# Side-chain substitutions in an antibody Fv modelled against a gibberellin regulated protein

A loop leucine, set immediately after a helical cysteine, marked the site studied on the gibberellin regulated protein of Pentapetalae. Mutations chosen by a script were applied to an antibody Fv, and each mutant was compared with the parent sequence, the best design at that point. All structures and effects on binding described here were predicted by computation, and none was measured in a laboratory.

Target sequence: MAVVELSIAGGEGSVPIAECPSACSVRCSATHHRGQCMDVCIDCCGKCLCVPSGTIGHKDECPCYRDMKTKEGLPKCP

Starting Fv: VH: QVQLQQSDAELVKPGASVKISCKASGYDFDRVFMHWVKQKPEQGLEWIGYINSYIGDTKYNEKFKGKATLTADKSSSTAYMQLNSLTSEDSAVYFCKMNPEGYWGQGTTLTVSS VL: DIVMTQSQKFMSTSLGNRVSVTCKASQNVNKRVAWFQQKPGQSPKTLIYSASKRNSGVPDRFTGSGSGTDFTLTINNVQSEDLAEYFCQQHGSSPYTFGGGTKLEIK

Structure prediction before any mutation:
Amino acid sequence: MAVVELSIAGGEGSVPIAECPSACSVRCSATHHRGQCMDVCIDCCGKCLCVPSGTIGHKDECPCYRDMKTKEGLPKCP
Amino acid sequence: QVQLQQSDAELVKPGASVKISCKASGYDFDRVFMHWVKQKPEQGLEWIGYINSYIGDTKYNEKFKGKATLTADKSSSTAYMQLNSLTSEDSAVYFCKMNPEGYWGQGTTLTVSS
Amino acid sequence: DIVMTQSQKFMSTSLGNRVSVTCKASQNVNKRVAWFQQKPGQSPKTLIYSASKRNSGVPDRFTGSGSGTDFTLTINNVQSEDLAEYFCQQHGSSPYTFGGGTKLEIK
Repeated sequence: MAVVELSIAGGEGSVPIAECPSACSVRCSATHHRGQCMDVCIDCCGKCLCVPSGTIGHKDECPCYRDMKTKEGLPKCP
Repeated sequence: QVQLQQSDAELVKPGASVKISCKASGYDFDRVFMHWVKQKPEQGLEWIGYINSYIGDTKYNEKFKGKATLTADKSSSTAYMQLNSLTSEDSAVYFCKMNPEGYWGQGTTLTVSS
Repeated sequence: DIVMTQSQKFMSTSLGNRVSVTCKASQNVNKRVAWFQQKPGQSPKTLIYSASKRNSGVPDRFTGSGSGTDFTLTINNVQSEDLAEYFCQQHGSSPYTFGGGTKLEIK
């Protein structure tokens, strides 16, 4: 399934930038704040070249994405 | 418009170290995973590793651990690869390449000769 | 390590023909395959990423296909400037290994 495929041997750096919108479309598909989710997810994907599988959790697949923080020190990426 | 400019060819003796640079221009350096690739004459391509320019994390092909050290300088938008303890087996053209789909540098020829 | 095998080391063709370069992965790499063109004396150029997506500026006579383990780069209406070596690479699992290359000659 998508989780296993995206996490094959470290996943980070493997997502082409052009695929960030589609990967984030999947990630953000369960929220009613989709616009906000998409904006932040695409920014995070552009820096990490990785988006965790599913709509929630699985952030250990993408440590860069998992650990990115806002200026206030809160988790940034959905 | 996007350009990866690598440092000039090097001729060095066995046992020395070299540091090859790769300057990115026309692109947001925070969105760069800089990969390094080795190509020996009439041989294939070998992936050496990458550096995530945003957070500085690296990943190496196990074959090149201890041989190559990857660094990046955000202020100059430049990635570097240092190769240590050079032998004739390290003679090759080395390329930088950004991201999985991205652009390639022009290559840096390294010649290790007695 | 995932082995990327290009069984055809050399291919020869004539202008206007259609050729297909194949690449087989030793393990499932989904669609994380790129194709590169390297002309004599030049650095590689990215043609295809994610198995089938053309990179910017690449003529549409270059097409990529495949998923899983079997991948193909197809060149339709071969032109004289297509004289090059073609490499596949998987970018899904470190180390990101390359195929051995296929040299295309134009008669």

HC and LC denote the antibody's heavy and light chains, each numbered sequentially rather than by an antibody scheme. In the starting model, HC Phe33 and HC Asn99 met that leucine, target Leu49, while HC Arg31 formed a salt bridge with target Asp43. CDR-H2 faced target Lys47, Cys64 and Met68, and CDR-H3 and the LC covered the target's stretch from Glu12 to Glu19.

## 1. HC tyrosine 54 to glutamine

Changing HC tyrosine 54 to glutamine was strongly disfavored by the calculation. This CDR-H2 tyrosine had rested against target Lys47 and Met68, and the mutant could not be placed reliably. A flexible amide was probably a poor substitute for a broad ring beside those long side chains.

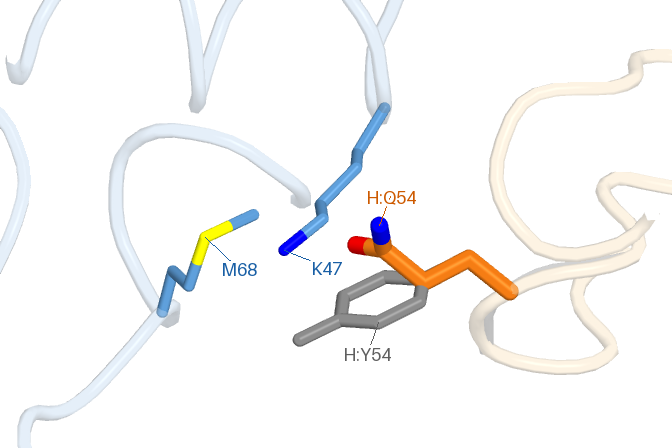
HC tyrosine 54 (gray) to glutamine (orange), overlaid on the parent pose, with target Lys47 and Met68 in blue. Only one of the repeated predictions is pictured each time, with dashes for its possible hydrogen bonds; the description keeps to bonds found in a majority of the models.

## 2. HC asparagine 52 to valine

The calculation disfavored HC asparagine 52 to valine, in CDR-H2. The asparagine had only grazed target Lys47, Cys48 and Cys64, and the mutant gave no dependable complex. Such faint contacts did not explain the result.

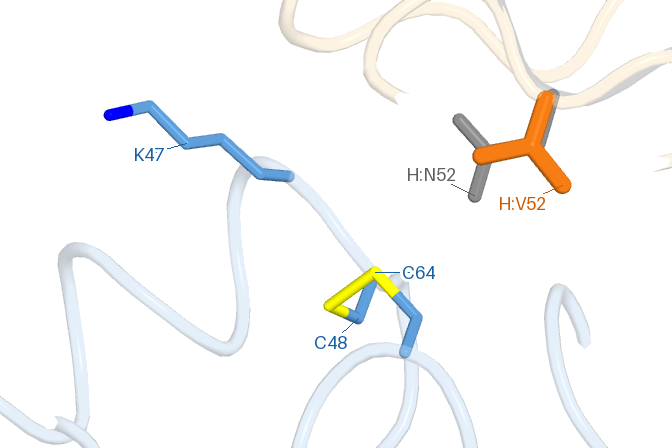
HC asparagine 52 to valine, near target Lys47, Cys48 and Cys64.

## 3. HC proline 100 and glutamate 101 to isoleucine

Mutating both HC proline 100 and HC glutamate 101 to isoleucine was disfavored. In CDR-H3, the proline had lain against target Ser14, while the glutamate met target Pro16 and hydrogen-bonded to the Ile17 backbone. The new pose was uncertain. An isoleucine side chain cannot make that bond, although the two mutations were not separated.

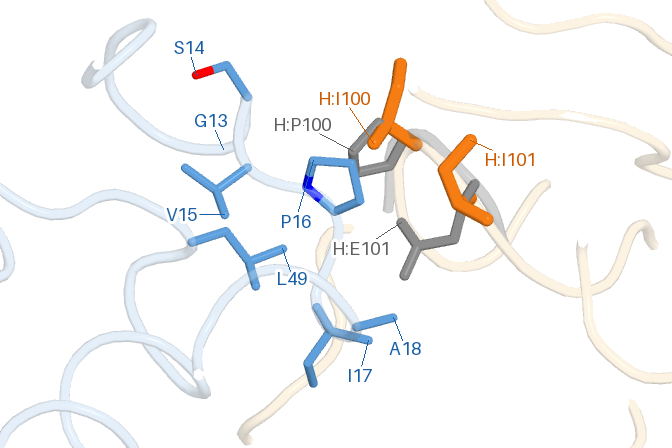
HC proline 100 and glutamate 101 to isoleucine, beside target Ser14, Pro16 and Ile17.

## 4. LC arginine 32 to lysine

LC arginine 32 to lysine was favored by the calculation and entered the parent sequence. The CDR-L1 arginine had contacted target Val15 and formed a salt bridge with target Glu19, whereas lysine donated a hydrogen bond to target Ser14. The bridge may have been dispensable because LC Ser50 and LC Lys53 already engaged the same glutamate.

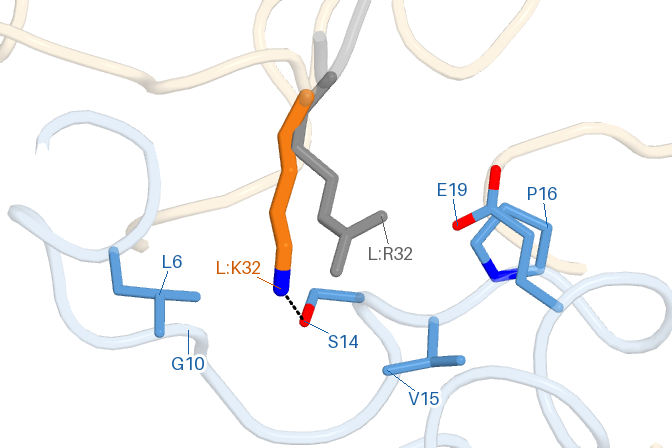
LC arginine 32 to lysine, with target Ser14, Val15 and Glu19.

## 5. HC proline 100 to asparagine

The calculation favored HC proline 100 to asparagine, which was carried forward. Packing against target Ser14 gave way to a hydrogen bond with the target Gly13 backbone, suggesting that a small amide suited this glycine-rich loop. LC Lys32 and LC His91 both lost their hydrogen bonds to target Ser14, although the histidine now leaned against that serine.

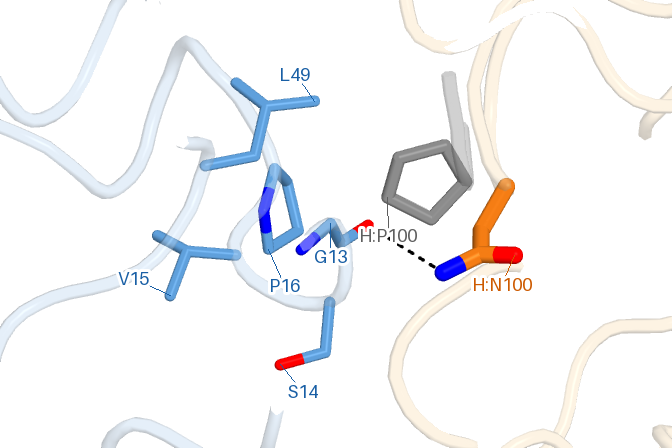
HC proline 100 to asparagine, with target Gly13, Ser14 and Leu49.

## 6. HC tyrosine 27 to valine and phenylalanine 33 to threonine

Together, HC tyrosine 27 to valine and HC phenylalanine 33 to threonine, both in CDR-H1, were strongly disfavored. The phenylalanine had spanned target Glu12, Gly13, Cys48 and Leu49, but threonine reached only target Gly10. Valine lost the tyrosine's marginal contact with target Ile17.

The Fv shifted, bringing HC Tyr50 to target Gly10 and Gly11 and restoring the lapsed bridge between HC Arg31 and target Asp43. However, HC Asn99, HC Asn100 and LC His91 lost contacts with target Leu49, Gly13 and Ser14, respectively. The phenylalanine may have held the pose in register, but its role was not isolated.

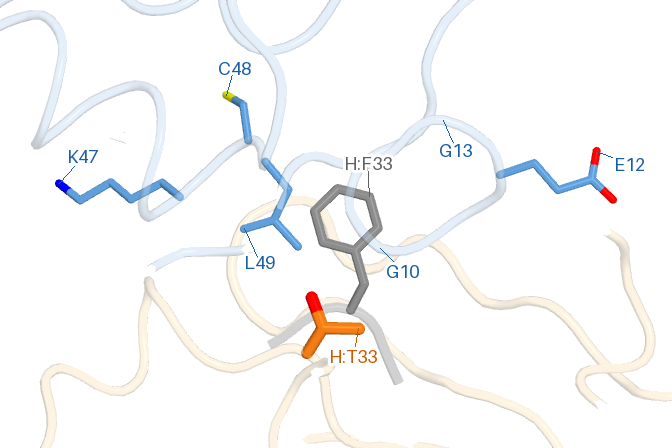
HC phenylalanine 33 to threonine, with target Gly10, Glu12, Gly13, Cys48 and Leu49.

## 7. HC tyrosine 27 to alanine and phenylalanine 33 to valine

Pairing HC tyrosine 27 to alanine with HC phenylalanine 33 to valine was heavily disfavored. No reliable pose emerged. Although nonpolar, valine was perhaps too short to reach from target Gly13 to Leu49, and removing the tyrosine may also have disturbed CDR-H1.

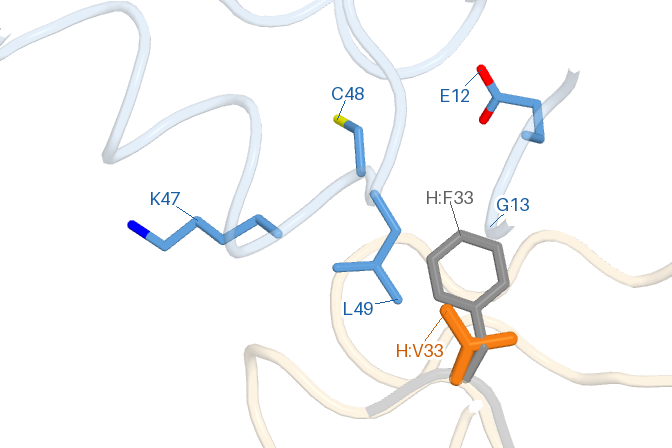
HC phenylalanine 33 to valine, overlaid on the parent pose, with target Glu12, Gly13, Cys48 and Leu49.

## 8. HC arginine 31 to asparagine

The calculation strongly disfavored HC arginine 31 to asparagine. In the parent, this CDR-H1 arginine lay against target Ile17 and Gly46; the mutant's placement was unresolved. The arginine's long aliphatic stem plausibly provided a reach that asparagine lacked.

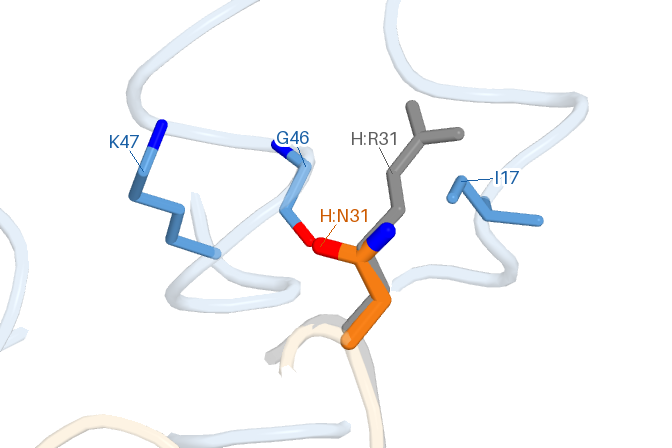
HC arginine 31 to asparagine, near target Ile17, Gly46 and Lys47.

## 9. HC phenylalanine 33 to aspartate and tyrosine 54 to phenylalanine

The mutant combining HC phenylalanine 33 to aspartate and HC tyrosine 54 to phenylalanine was disfavored by a wide margin. It yielded no trustworthy complex. Aspartate would have placed a negative charge near target Glu12 and nonpolar Leu49, a likely mismatch. Any cost of losing the tyrosine hydroxyl near target Lys47 and Met68 remained unknown.

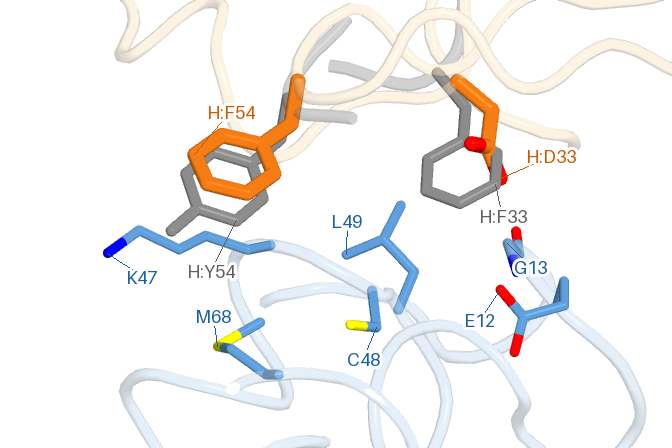
HC phenylalanine 33 to aspartate and tyrosine 54 to phenylalanine, overlaid on the parent pose, with target Glu12, Lys47, Leu49 and Met68.

## 10. HC asparagine 52 to serine

HC asparagine 52 to serine was strongly disfavored. The faint contacts with target Lys47, Cys48 and Cys64 disappeared, and LC His91 no longer rested on target Ser14. Since both valine and serine fared worse, the amide may have helped shape CDR-H2.

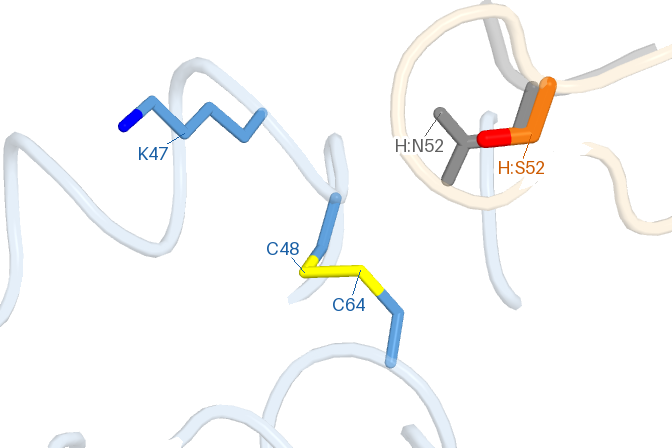
HC asparagine 52 to serine, with target Lys47, Cys48 and Cys64.

## 11. HC glutamate 101 to leucine

The calculation heavily disfavored HC glutamate 101 to leucine. The mutant's pose was indeterminate. Leucine could in principle have covered target Pro16, but its side chain could not accept a hydrogen bond from the target Ile17 backbone. As with isoleucine, that missing acceptor was a plausible cause.

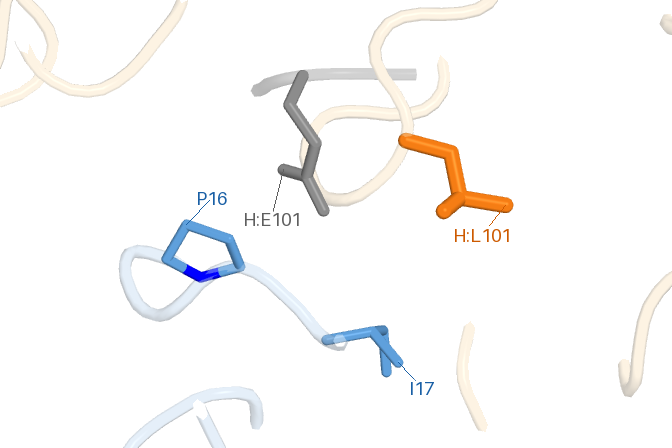
HC glutamate 101 to leucine, overlaid on the parent pose, with target Pro16 and Ile17.

## 12. HC tyrosine 54 to leucine and isoleucine 55 to valine

HC tyrosine 54 to leucine with HC isoleucine 55 to valine was strongly disfavored. Leucine retained target Lys47 but lost Met68, and valine did not keep the isoleucine's contact with target Cys64. The smaller pair apparently covered too little of this patch.

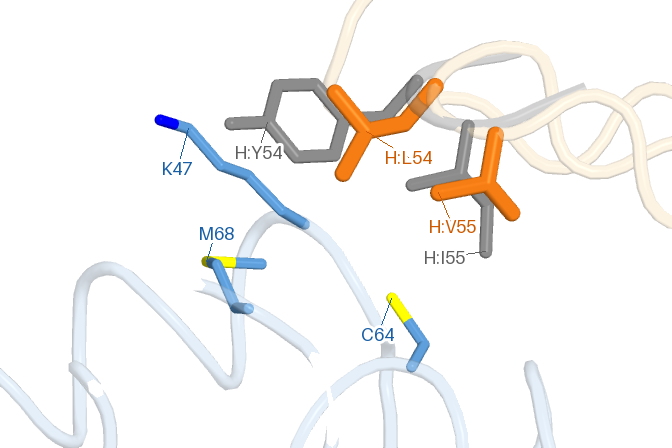
HC tyrosine 54 to leucine and isoleucine 55 to valine, facing target Lys47, Cys64 and Met68.

## 13. HC tyrosine 27 to arginine

Changing HC tyrosine 27 to arginine was disfavored by the calculation. Both residues merely brushed target Ile17, but LC His91 lost its packing against target Ser14. The effect was possibly indirect, through the conformation of CDR-H1.

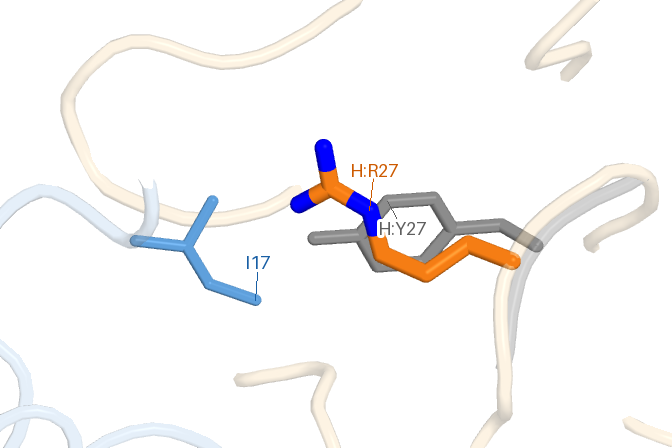
HC tyrosine 27 to arginine, near target Ile17.

## 14. HC tyrosine 54 to arginine

HC tyrosine 54 to arginine was disfavored by a large margin. Arginine kept target Lys47, bringing like charges together, but lost Met68. HC Ile55 also left target Cys64, and LC Ser50 lost its bond to target Glu19. New contacts from CDR-H3 to target Ser14 and Ile17, and from LC Tyr49 to target Ala18, evidently did not compensate.

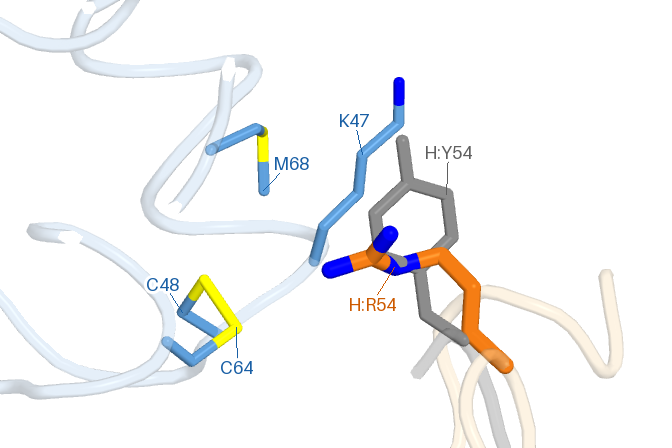
HC tyrosine 54 to arginine, with target Lys47, Cys64 and Met68.

## 15. HC isoleucine 55 to arginine and asparagine 100 to glycine

The calculation strongly disfavored HC isoleucine 55 to arginine combined with HC asparagine 100 to glycine. Arginine retained target Cys64, adding a salt bridge to target Asp67 and a hydrogen bond to the Pro63 backbone. Glycine forfeited the bond to target Gly13. The pose moved, with HC Arg31 bridging to target Asp43 and LC Tyr49 meeting target Glu19. The displacement or a looser CDR-H3 may have outweighed these gains.

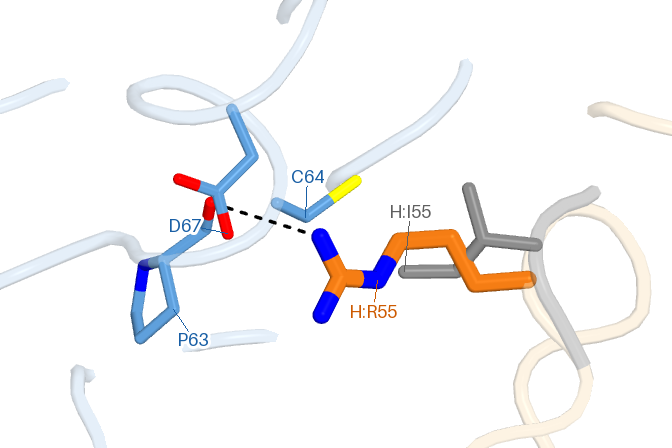
HC isoleucine 55 to arginine, with target Pro63, Cys64 and Asp67.

## 16. HC phenylalanine 33 to isoleucine and glutamate 101 to methionine

Introduced together, HC phenylalanine 33 to isoleucine and HC glutamate 101 to methionine were heavily disfavored. The complex could not be modelled with confidence. Both the ring over target Cys48 and Leu49 and the carboxylate at the target Ile17 backbone were removed, and either loss could have contributed.

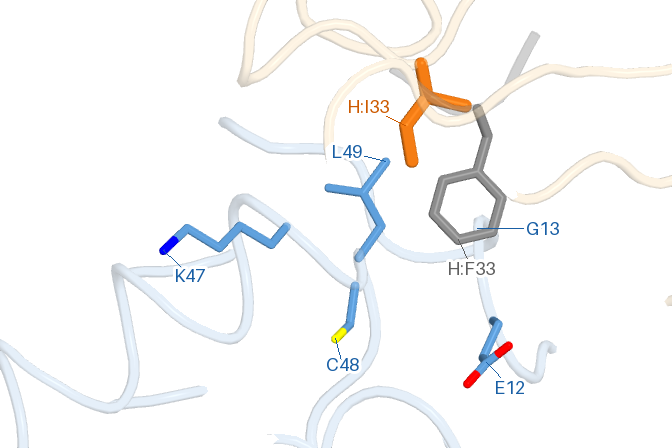
HC phenylalanine 33 to isoleucine, with target Glu12, Gly13, Cys48 and Leu49.

## 17. HC isoleucine 55 to asparagine and aspartate 57 to serine

HC isoleucine 55 to asparagine with HC aspartate 57 to serine was favored, and both CDR-H2 mutations were retained. Asparagine only skimmed target Cys64, where isoleucine had packed. Serine lightly touched target Glu12, whereas aspartate had made no persistent contact. Removing a negative charge near that glutamate may have helped, but the contacts offered little explanation and neither mutation was tested alone.

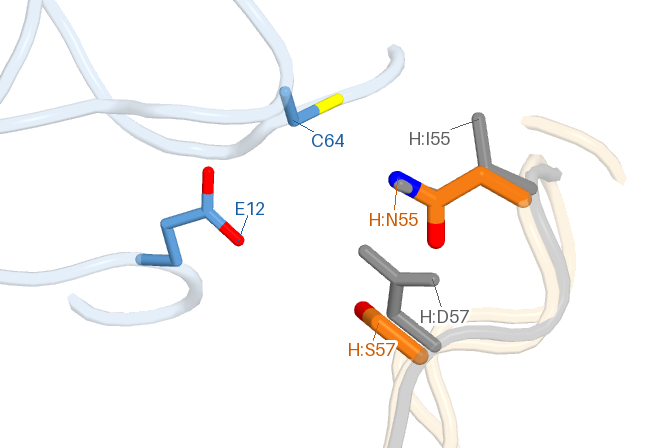
HC isoleucine 55 to asparagine and aspartate 57 to serine, near target Glu12 and Cys64.

## The resulting design and the preferences of the site

The best design carried LC Lys32 with HC Asn55, Ser57 and Asn100. The calculation strongly favored it over the starting Fv, and its interface was predicted with confidence.

Final Fv: VH: QVQLQQSDAELVKPGASVKISCKASGYDFDRVFMHWVKQKPEQGLEWIGYINSYNGSTKYNEKFKGKATLTADKSSSTAYMQLNSLTSEDSAVYFCKMNNEGYWGQGTTLTVSS VL: DIVMTQSQKFMSTSLGNRVSVTCKASQNVNKKVAWFQQKPGQSPKTLIYSASKRNSGVPDRFTGSGSGTDFTLTINNVQSEDLAEYFCQQHGSSPYTFGGGTKLEIK

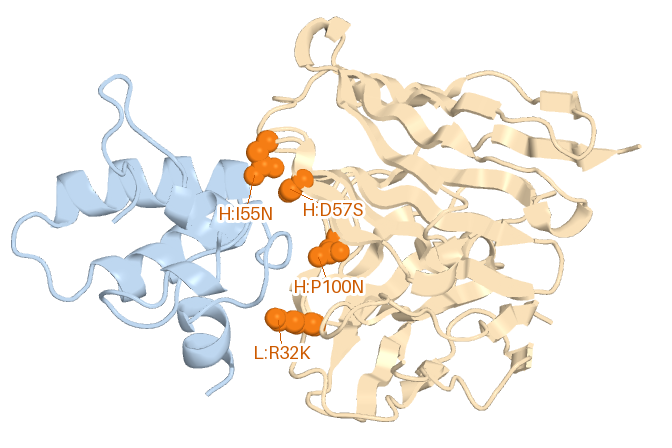
The final complex, with the target pale blue, the Fv pale orange and side chains differing from the start as orange spheres.

The predictions favored aromatic side chains at two positions. HC Tyr54 covered target Lys47, Cys64 and Met68 in the final model, and both single replacements were strongly disfavored. HC Phe33 joined target Glu12 and Gly13 to Cys48 and Leu49, although its importance was inferred only from double mutants. Nearby, the long HC Arg31 lay against target Gly46, and the untested HC Asn99 against target Leu49.

Along the target backbone, the predictions favored hydrogen-bonding side chains: HC Asn100 for target Gly13 and HC Glu101 for target Ile17. Lysine was preferred to arginine at LC position 32, leaving target Glu19 to LC Ser50 and LC Lys53, neither of which was varied. Small, neutral polar residues were favored as a pair at HC positions 55 and 57.

The calculations argued against removing either interface ring, shortening HC Arg31, or putting a nonpolar residue at HC position 101. They also disfavored the replacements tried for HC Tyr27 and HC Asn52, despite their scant contact with the target, and mutants that gained salt bridges while shifting the pose and losing the bond to target Gly13.